# Nanobody mutations against an archaeal DUF4258 protein

A leucine exposed on a helix, with a second leucine and two loop asparagines just after it, marks the site where this nanobody meets its target, a DUF4258 domain-containing protein from Archaea.

Target sequence: MLIDKIKEQILLNNYIITFHAHRRMDERGISTEDLVNLILDGSIIEDYPDSRPCPSALIAGRAGWRYCHAVVALCENHLRIITVYWPEDGEWKDNMTRRMN

Starting nanobody: QVQLQESGGGLVQAGGSLRLSCAASGSTFSDYGVGWYRQAPGKEREFVAAISAHDYTLYRDSVKGRFTISRDNAKNTVYLQMNSLKPEDTAVYYCAAGRLLRWGGERYWGQGTQVTVSS

Folding the sequences together gives this model.
């Protein structure tokens, strides 16, 4: 249920990218298109219902050929993109993503 | 300013097909995410399908495999192909469009087109 609402907010452009998230995206070469695609294809892998100021979740999805993570907060009337990063192999191992570096 | 006009609704027998169109005027559609929503009498408006500016699609589970959303930027139009229609698909269908990059996000809605599926 929550993931569908997040995707809907992204699709209709009802979201804000925080300054911190913008900096991470610039530093890591993650475009706004990459962010949108990872969320629309993604799923929640961790849920933080008690986070402040709004409930948040860690979303994992594909941005092009790479597996990508975003932390998003679903506020009452908008979505906030808190951070975005490429997961490191040593920290995030599963059958979905095998990127050899 | 963008204006959206839905068309293609009507009465159809169960198992039949309809193709809805959402045509935009006043601006190009190429930068917009576009969605279809529907509302049956006495029910909340619900999401049906959407397509991003880069052709990523999303479908409500109950319509996956039966409905296909597509975009024709040359005609400034988004389509919803509805196959294998069921009486539960009866609703007013609304087109919605949103543009990335603006404070408060610009969103536009059409006036809706009626789809009625008889058993």

Every structure and effect reported here is computed rather than measured. Numbering is sequential along each chain and follows no antibody scheme. Each variant is made from, and compared with, the parent sequence, meaning the best design up to that point.

## Phenylalanine in place of Ile51

Phenylalanine in place of the binder's Ile51 appears, in the prediction, to impair binding. This CDR2 isoleucine only grazes target Leu11, and the variant has no reliable modelled placement. With so little contact at stake, the ring may be disturbing the nanobody's own packing. Ile51 stays.

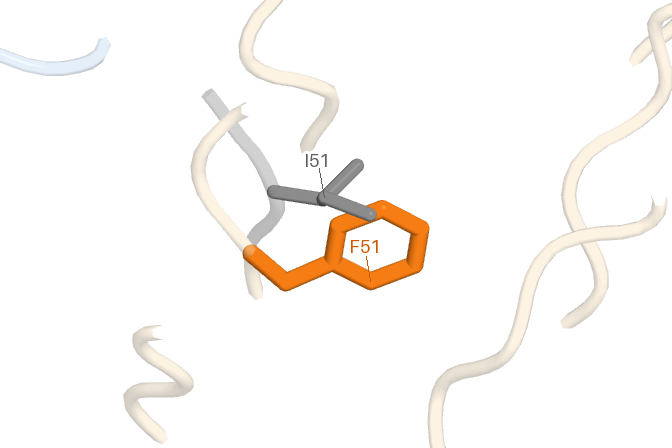
Phenylalanine in place of Ile51, with the old side chain gray and the new one orange; target residues, blue in close-ups, are too distant to appear here. Dashes in these pictures mark polar contacts in a single prediction; some don't hold up in repeat predictions, and the text doesn't count them.

## Arginine in place of Gly98

For the variant with arginine in place of Gly98, we'd expect weaker binding than the parent's. This CDR3 glycine hydrogen-bonds through its backbone to target Asn13. The variant cannot be placed with confidence, perhaps because so close an approach leaves no room for a long side chain. Gly98 is retained.

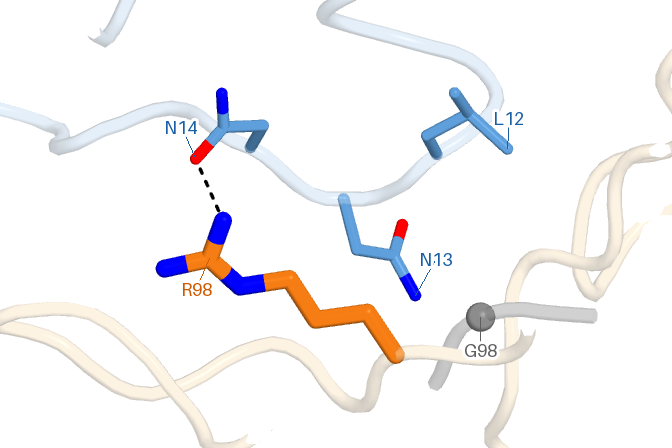
Arginine in place of Gly98, beside target Leu12, Asn13 and Asn14.

## Alanine in place of Gly33, phenylalanine in place of His54

The binder takes alanine in place of Gly33 and phenylalanine in place of His54, and predicted binding declines. Gly33 in CDR1 skims target Leu11, Leu12 and Asn13, while His54 in CDR2 rests against target Glu33. The variant's placement is uncertain, and this pair alone cannot show which mutation is responsible. The parent is unchanged.

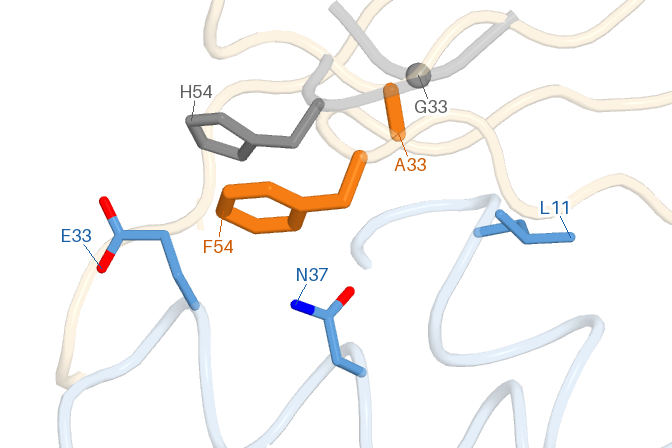
Alanine in place of Gly33 and phenylalanine in place of His54, with target Leu11, Glu33 and Asn37.

## Phenylalanine in place of His54, asparagine in place of Gly105

As far as predicted binding goes, phenylalanine in place of His54 with asparagine in place of Gly105 is beneficial. Phe54 gives up steady contact with target Glu33. In CDR3, where glycine only brushes target Asn13, Asn105 hydrogen-bonds to that residue's backbone and to target Asn14. An amide plausibly suits this polar loop, though neither mutation is tested alone. Both enter the parent sequence.

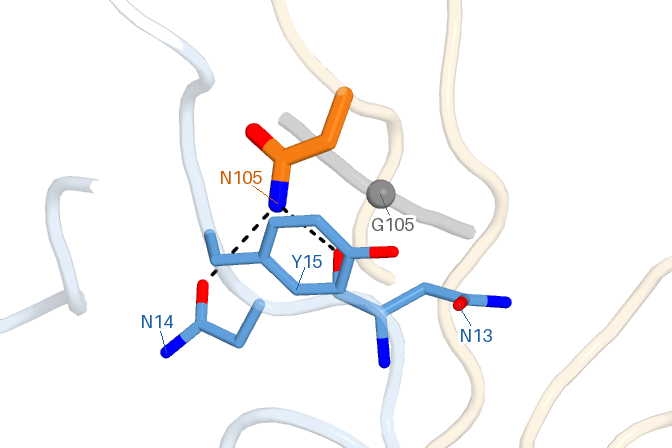
Asparagine in place of Gly105, with target Asn13, Asn14 and Tyr15.

## Leucine in place of Ser52, methionine in place of Leu100

With leucine in place of Ser52 and methionine in place of Leu100, modelled binding is severely impaired. Ser52 in CDR2 sits against target Leu11, and Leu100 in CDR3 lies on target Asn13 and Tyr15. No dependable complex emerges, and reshaping either side chain could spoil a close fit. Neither mutation is kept.

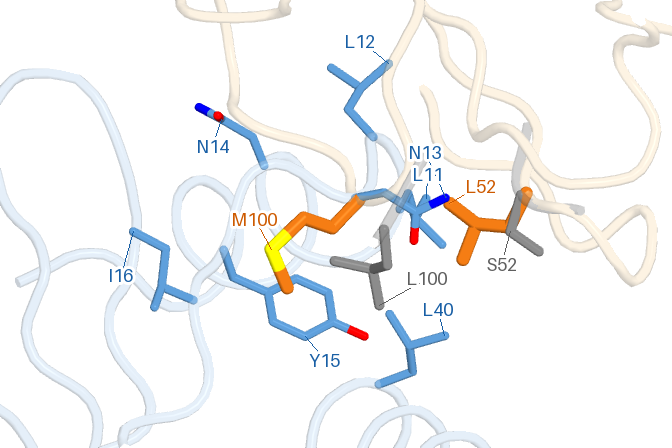
Leucine in place of Ser52 and methionine in place of Leu100, overlaid on the parent's pose near target Leu11, Asn13 and Tyr15.

## Serine in place of Asn105

Predicted binding by the variant with serine in place of Asn105 resembles the parent's. The shorter serine loses both hydrogen bonds and only skirts target Asn13, Asn14 and Tyr15. Those bonds therefore seem dispensable, and the contacts do not explain why their loss costs so little. The parent keeps Asn105.

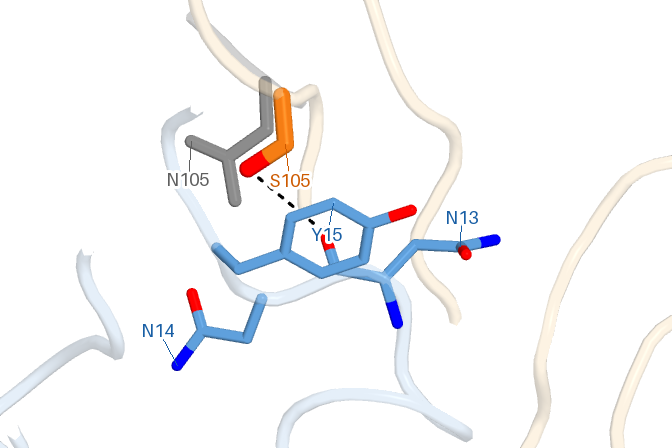
Serine in place of Asn105, near target Asn13, Asn14 and Tyr15.

## Phenylalanine in place of Ala50

Phenylalanine in place of Ala50 appears to impair computed binding greatly. The methyl group of this CDR2 alanine nestles against target Leu11 and Leu12, whereas the variant finds no convincing placement. Although a ring is also hydrophobic, it probably takes up space the leucines need. Ala50 stays.

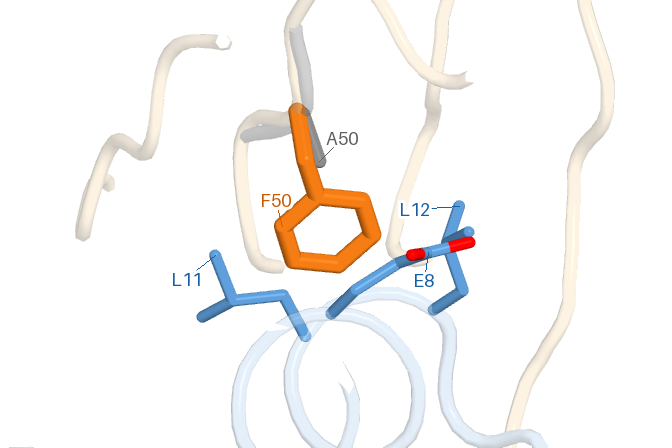
Phenylalanine in place of Ala50, overlaid on the parent's pose with target Glu8, Leu11 and Leu12.

## Phenylalanine in place of Ser52, asparagine in place of Tyr56

With phenylalanine in place of Ser52 and asparagine in place of Tyr56, we'd expect far weaker binding than the parent's. In CDR2, Ser52 meets target Leu11, while Tyr56 hydrogen-bonds to target Asn37 and leans on Leu40. The variant's contacts are uncertain, but phenylalanine may crowd Leu11 and asparagine may fall short of Leu40. Both are dropped.

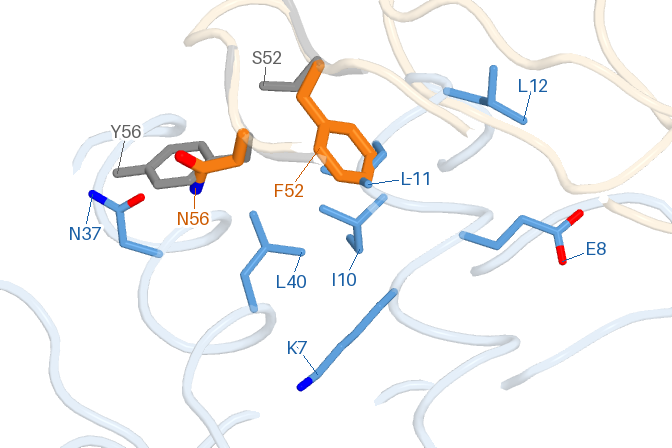
Phenylalanine in place of Ser52 and asparagine in place of Tyr56, overlaid on the parent's pose near target Leu11, Asn37 and Leu40.

## Leucine in place of Asn105

The binder receives leucine in place of Asn105, and what follows is a predicted loss of binding strength. Leucine's side chain cannot reproduce the hydrogen bonds to target Asn13 and Asn14, and the complex is poorly defined. Since serine forgoes those bonds harmlessly, the likelier problem is a branched, greasy group beside a polar loop. Asn105 remains.

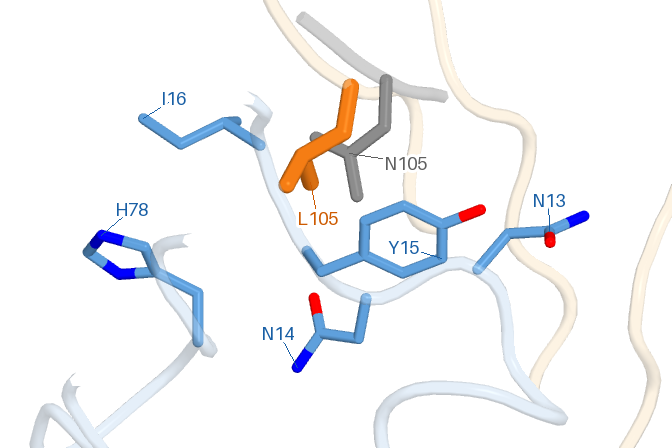
Leucine in place of Asn105, with target Asn13, Asn14, Tyr15 and His78.

## Leucine in place of Arg99

For modelled binding, leucine in place of Arg99 is beneficial. Either side chain at this CDR3 position makes only glancing contact with target Asn13, but the binder's Arg102 gains a backbone hydrogen bond to target His22. The effect may thus be indirect, through the way CDR3 settles. Leu99 is carried forward.

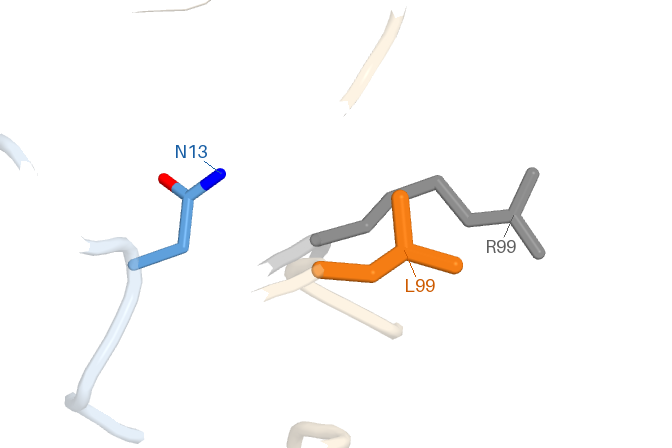
Leucine in place of Arg99, near target Asn13.

## Isoleucine in place of Ser52

With isoleucine in place of Ser52, predicted binding is sharply impaired. Serine fits against target Leu11, while the variant yields no trustworthy arrangement. This single mutation isolates position 52 and suggests that it has little room for a larger, branched side chain, even one chemically suited to leucine. Ser52 is retained.

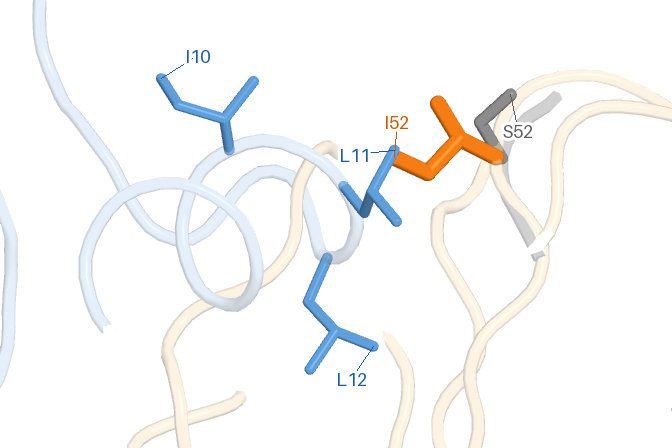
Isoleucine in place of Ser52, overlaid on the parent's pose with target Ile10, Leu11 and Leu12.

## Arginine in place of Tyr56, tyrosine in place of Trp103

Computed binding by the variant with arginine in place of Tyr56 and tyrosine in place of Trp103 surpasses the parent's. In this parent, Tyr56 lies against target Leu11 and Leu40. Arg56 keeps the Leu40 contact, hydrogen-bonds to target Asn37 and forms a salt bridge with Asp41. In CDR3, Tyr103 covers target Phe19 and His22 as tryptophan does. The new charge pair is a plausible cause, but the mutations are not separated. Both are adopted.

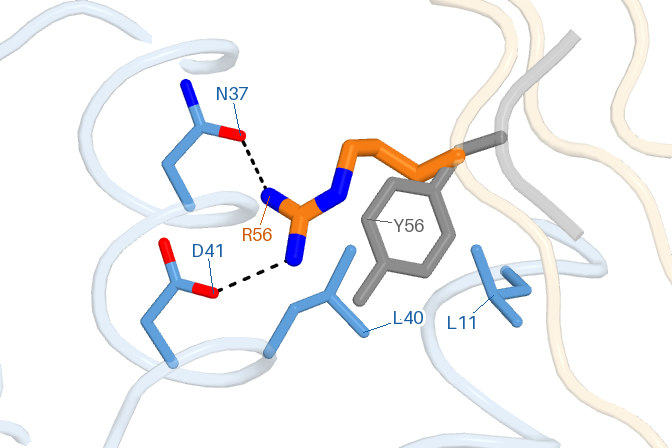
Arginine in place of Tyr56, with target Leu11, Asn37, Leu40 and Asp41.

## Tryptophan in place of Gly35, valine in place of Ser52

Tryptophan in place of Gly35 with valine in place of Ser52 appears to weaken predicted binding drastically. Gly35 in CDR1 lightly touches target Leu12, Ser52 abuts target Leu11, and the variant cannot be positioned reliably. Both mutations add bulk facing the leucine pair, so either could obstruct it. Neither goes forward.

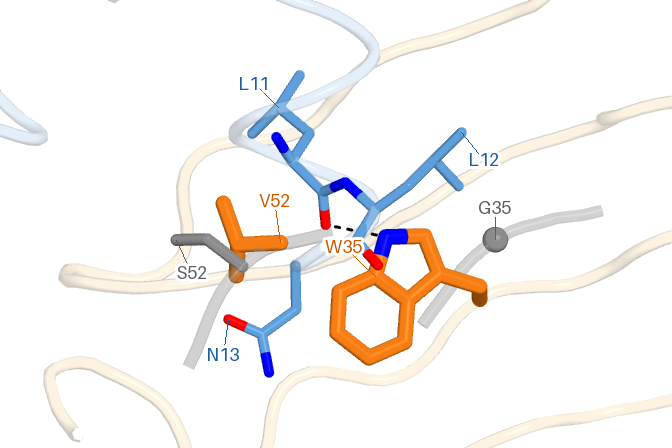
Tryptophan in place of Gly35 and valine in place of Ser52, with target Leu11, Leu12 and Asn13.

## Tryptophan in place of Val34, arginine in place of Asn105

For tryptophan in place of Val34 with arginine in place of Asn105, we'd expect binding on par with the parent's. Position 34 in CDR1 hardly reaches target Leu11 and Leu12 with either side chain, so it probably points away. Arg105 loses the bond to target Asn13, keeps one to Asn14 and stretches along Asn14, Tyr15 and His78. With no net gain, the parent stands.

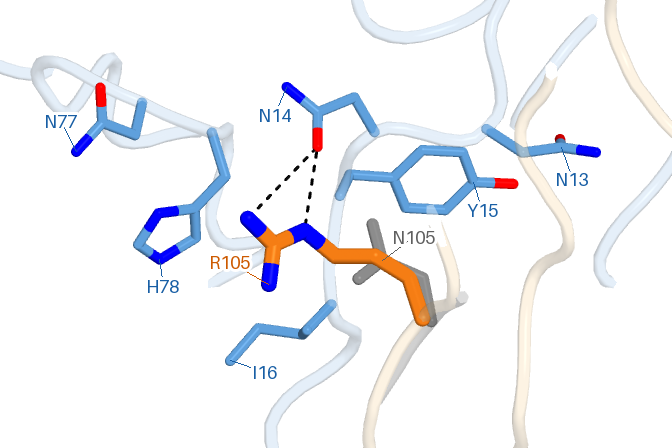
Arginine in place of Asn105, with target Asn13, Asn14, Tyr15 and His78.

## Tyrosine in place of Leu58, methionine in place of Leu100

The binder takes tyrosine in place of Leu58 and methionine in place of Leu100, and a large predicted impairment follows. Leu58 in CDR2 contacts target Lys7, Glu8 and Leu11. Tyrosine trades Glu8 for packing and a hydrogen bond with target Asp4, while the binder's Ser52 loses touch with Leu11. Met100 keeps leucine's contacts with target Asn13 and Tyr15. Tyrosine may shift CDR2 on the helix, but methionine cannot be cleared. Both are discarded.

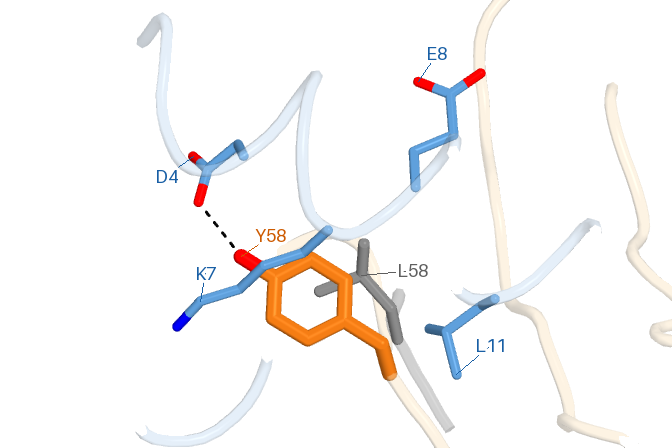
Tyrosine in place of Leu58, with target Asp4, Lys7, Glu8 and Leu11.

## Aspartate in place of Leu100

As far as predicted binding goes, aspartate in place of Leu100 is highly detrimental. Leucine lays a nonpolar surface against target Asn13 and Tyr15, and the variant has no well-defined placement. A short carboxylate probably loses that packing and is costly to shield from water. Leu100 stays.

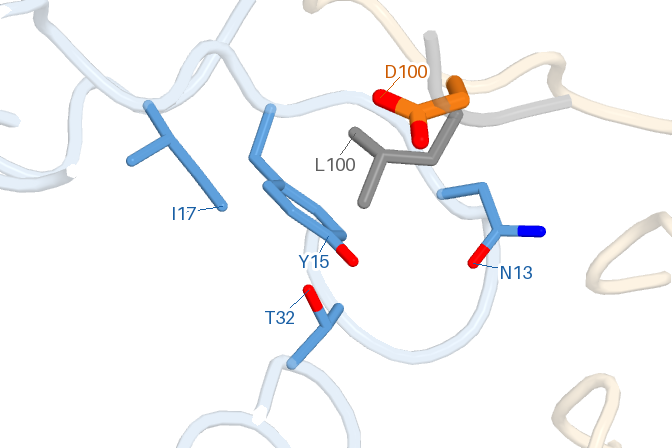
Aspartate in place of Leu100, with target Asn13, Tyr15, Ile17 and Thr32.

## Methionine in place of Gly33

With methionine in place of Gly33, modelled binding is greatly impaired. The glycine lies just within reach of target Leu11, Leu12 and Asn13, and the variant gives no credible complex. Glycine's sparse contacts might suggest a cavity to fill, but it more likely provides clearance for the end of the helix. Gly33 remains.

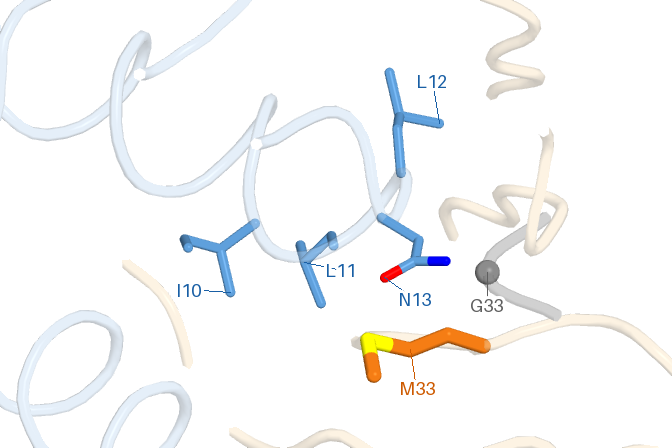
Methionine in place of Gly33, with target Ile10, Leu11, Leu12 and Asn13.

## Lysine in place of Gly33, tyrosine in place of Arg56

Expected binding by the variant with lysine in place of Gly33 and tyrosine in place of Arg56 trails the parent's by a wide margin. Its geometry is unresolved. Lysine may crowd target Leu11, Leu12 and Asn13, while tyrosine cannot preserve the salt bridge to target Asp41. Both could contribute, and neither is kept.

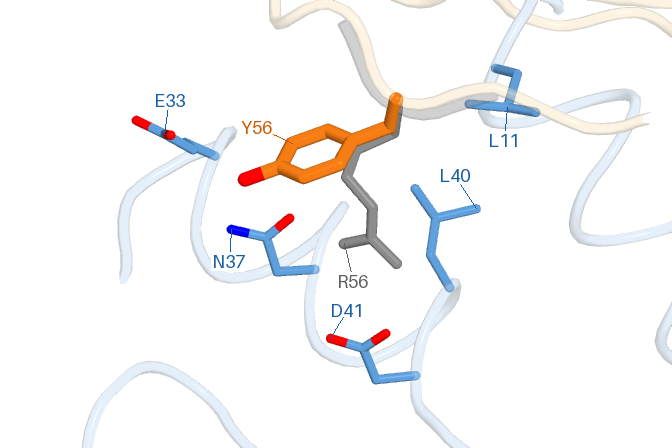
Tyrosine in place of Arg56, overlaid on the parent's pose with target Leu11, Asn37, Leu40 and Asp41.

## Lysine in place of Phe54

Lysine in place of Phe54 appears to improve predicted binding. In this parent, Phe54 rests on target Glu33, which lysine only brushes. A positive charge may suit the acidic neighbour and the surrounding water better than a ring does, but no salt bridge appears, so the contacts alone do not explain the gain. Lys54 is adopted.

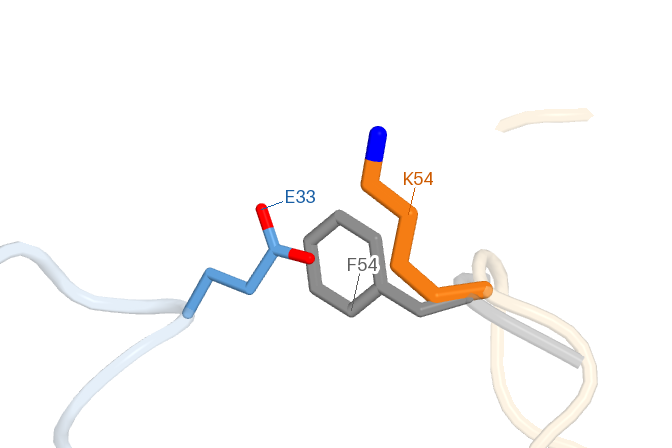
Lysine in place of Phe54, near target Glu33.

## The resulting design

The best design overall carries Lys54, Arg56, Leu99, Tyr103 and Asn105. It is predicted to bind far better than the starting nanobody, and its interface is modelled with confidence.

Its sequence: QVQLQESGGGLVQAGGSLRLSCAASGSTFSDYGVGWYRQAPGKEREFVAAISAKDRTLYRDSVKGRFTISRDNAKNTVYLQMNSLKPEDTAVYYCAAGLLLRYGNERYWGQGTQVTVSS

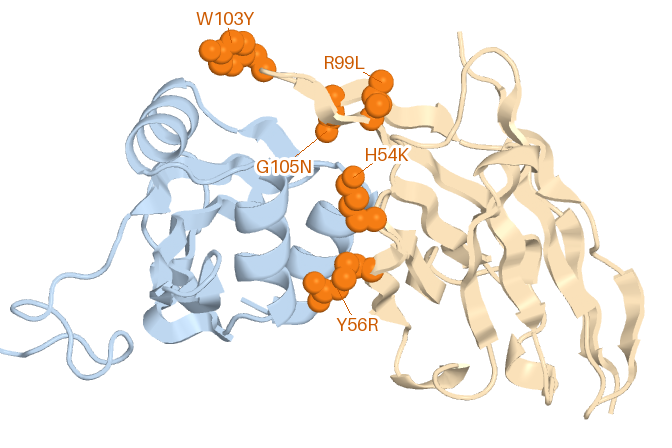
The whole complex, with the target pale blue, the binder pale orange and side chains that differ from the start as orange spheres.

## What this target wants from a binder

The predictions favor small residues opposite target Leu11 and Leu12. Single mutations that enlarge the binder's Gly33, Ala50 or Ser52 are all heavily penalized, while the case for Gly35 rests only on a double mutation. Around these small residues, framework Tyr37 hydrogen-bonds to target Glu8 and contacts Leu12, Phe47 rests on Glu8, and Leu58 spans Lys7, Glu8 and Leu11.

Along target Asn13, Asn14 and Tyr15, the favored CDR3 has glycine at 98 for a close backbone hydrogen bond, leucine at 100 for packing, and Arg107 against Asn14. Position 105 accommodates polar side chains of different lengths. An aromatic residue at 103 meets target Phe19 and His22, with Arg102 also engaging His22, and leucine is preferred to arginine at 99 despite little direct contact.

Toward target Glu33 and Asp41, the predictions favor positive charge in CDR2: lysine at 54, supported by a single mutation, and arginine at 56, whose gain comes together with Tyr103. The main things to avoid are added bulk against the leucine pair, phenylalanine at 51, arginine at 98, aspartate at 100, leucine at 105, and the combination of Tyr58 with Met100.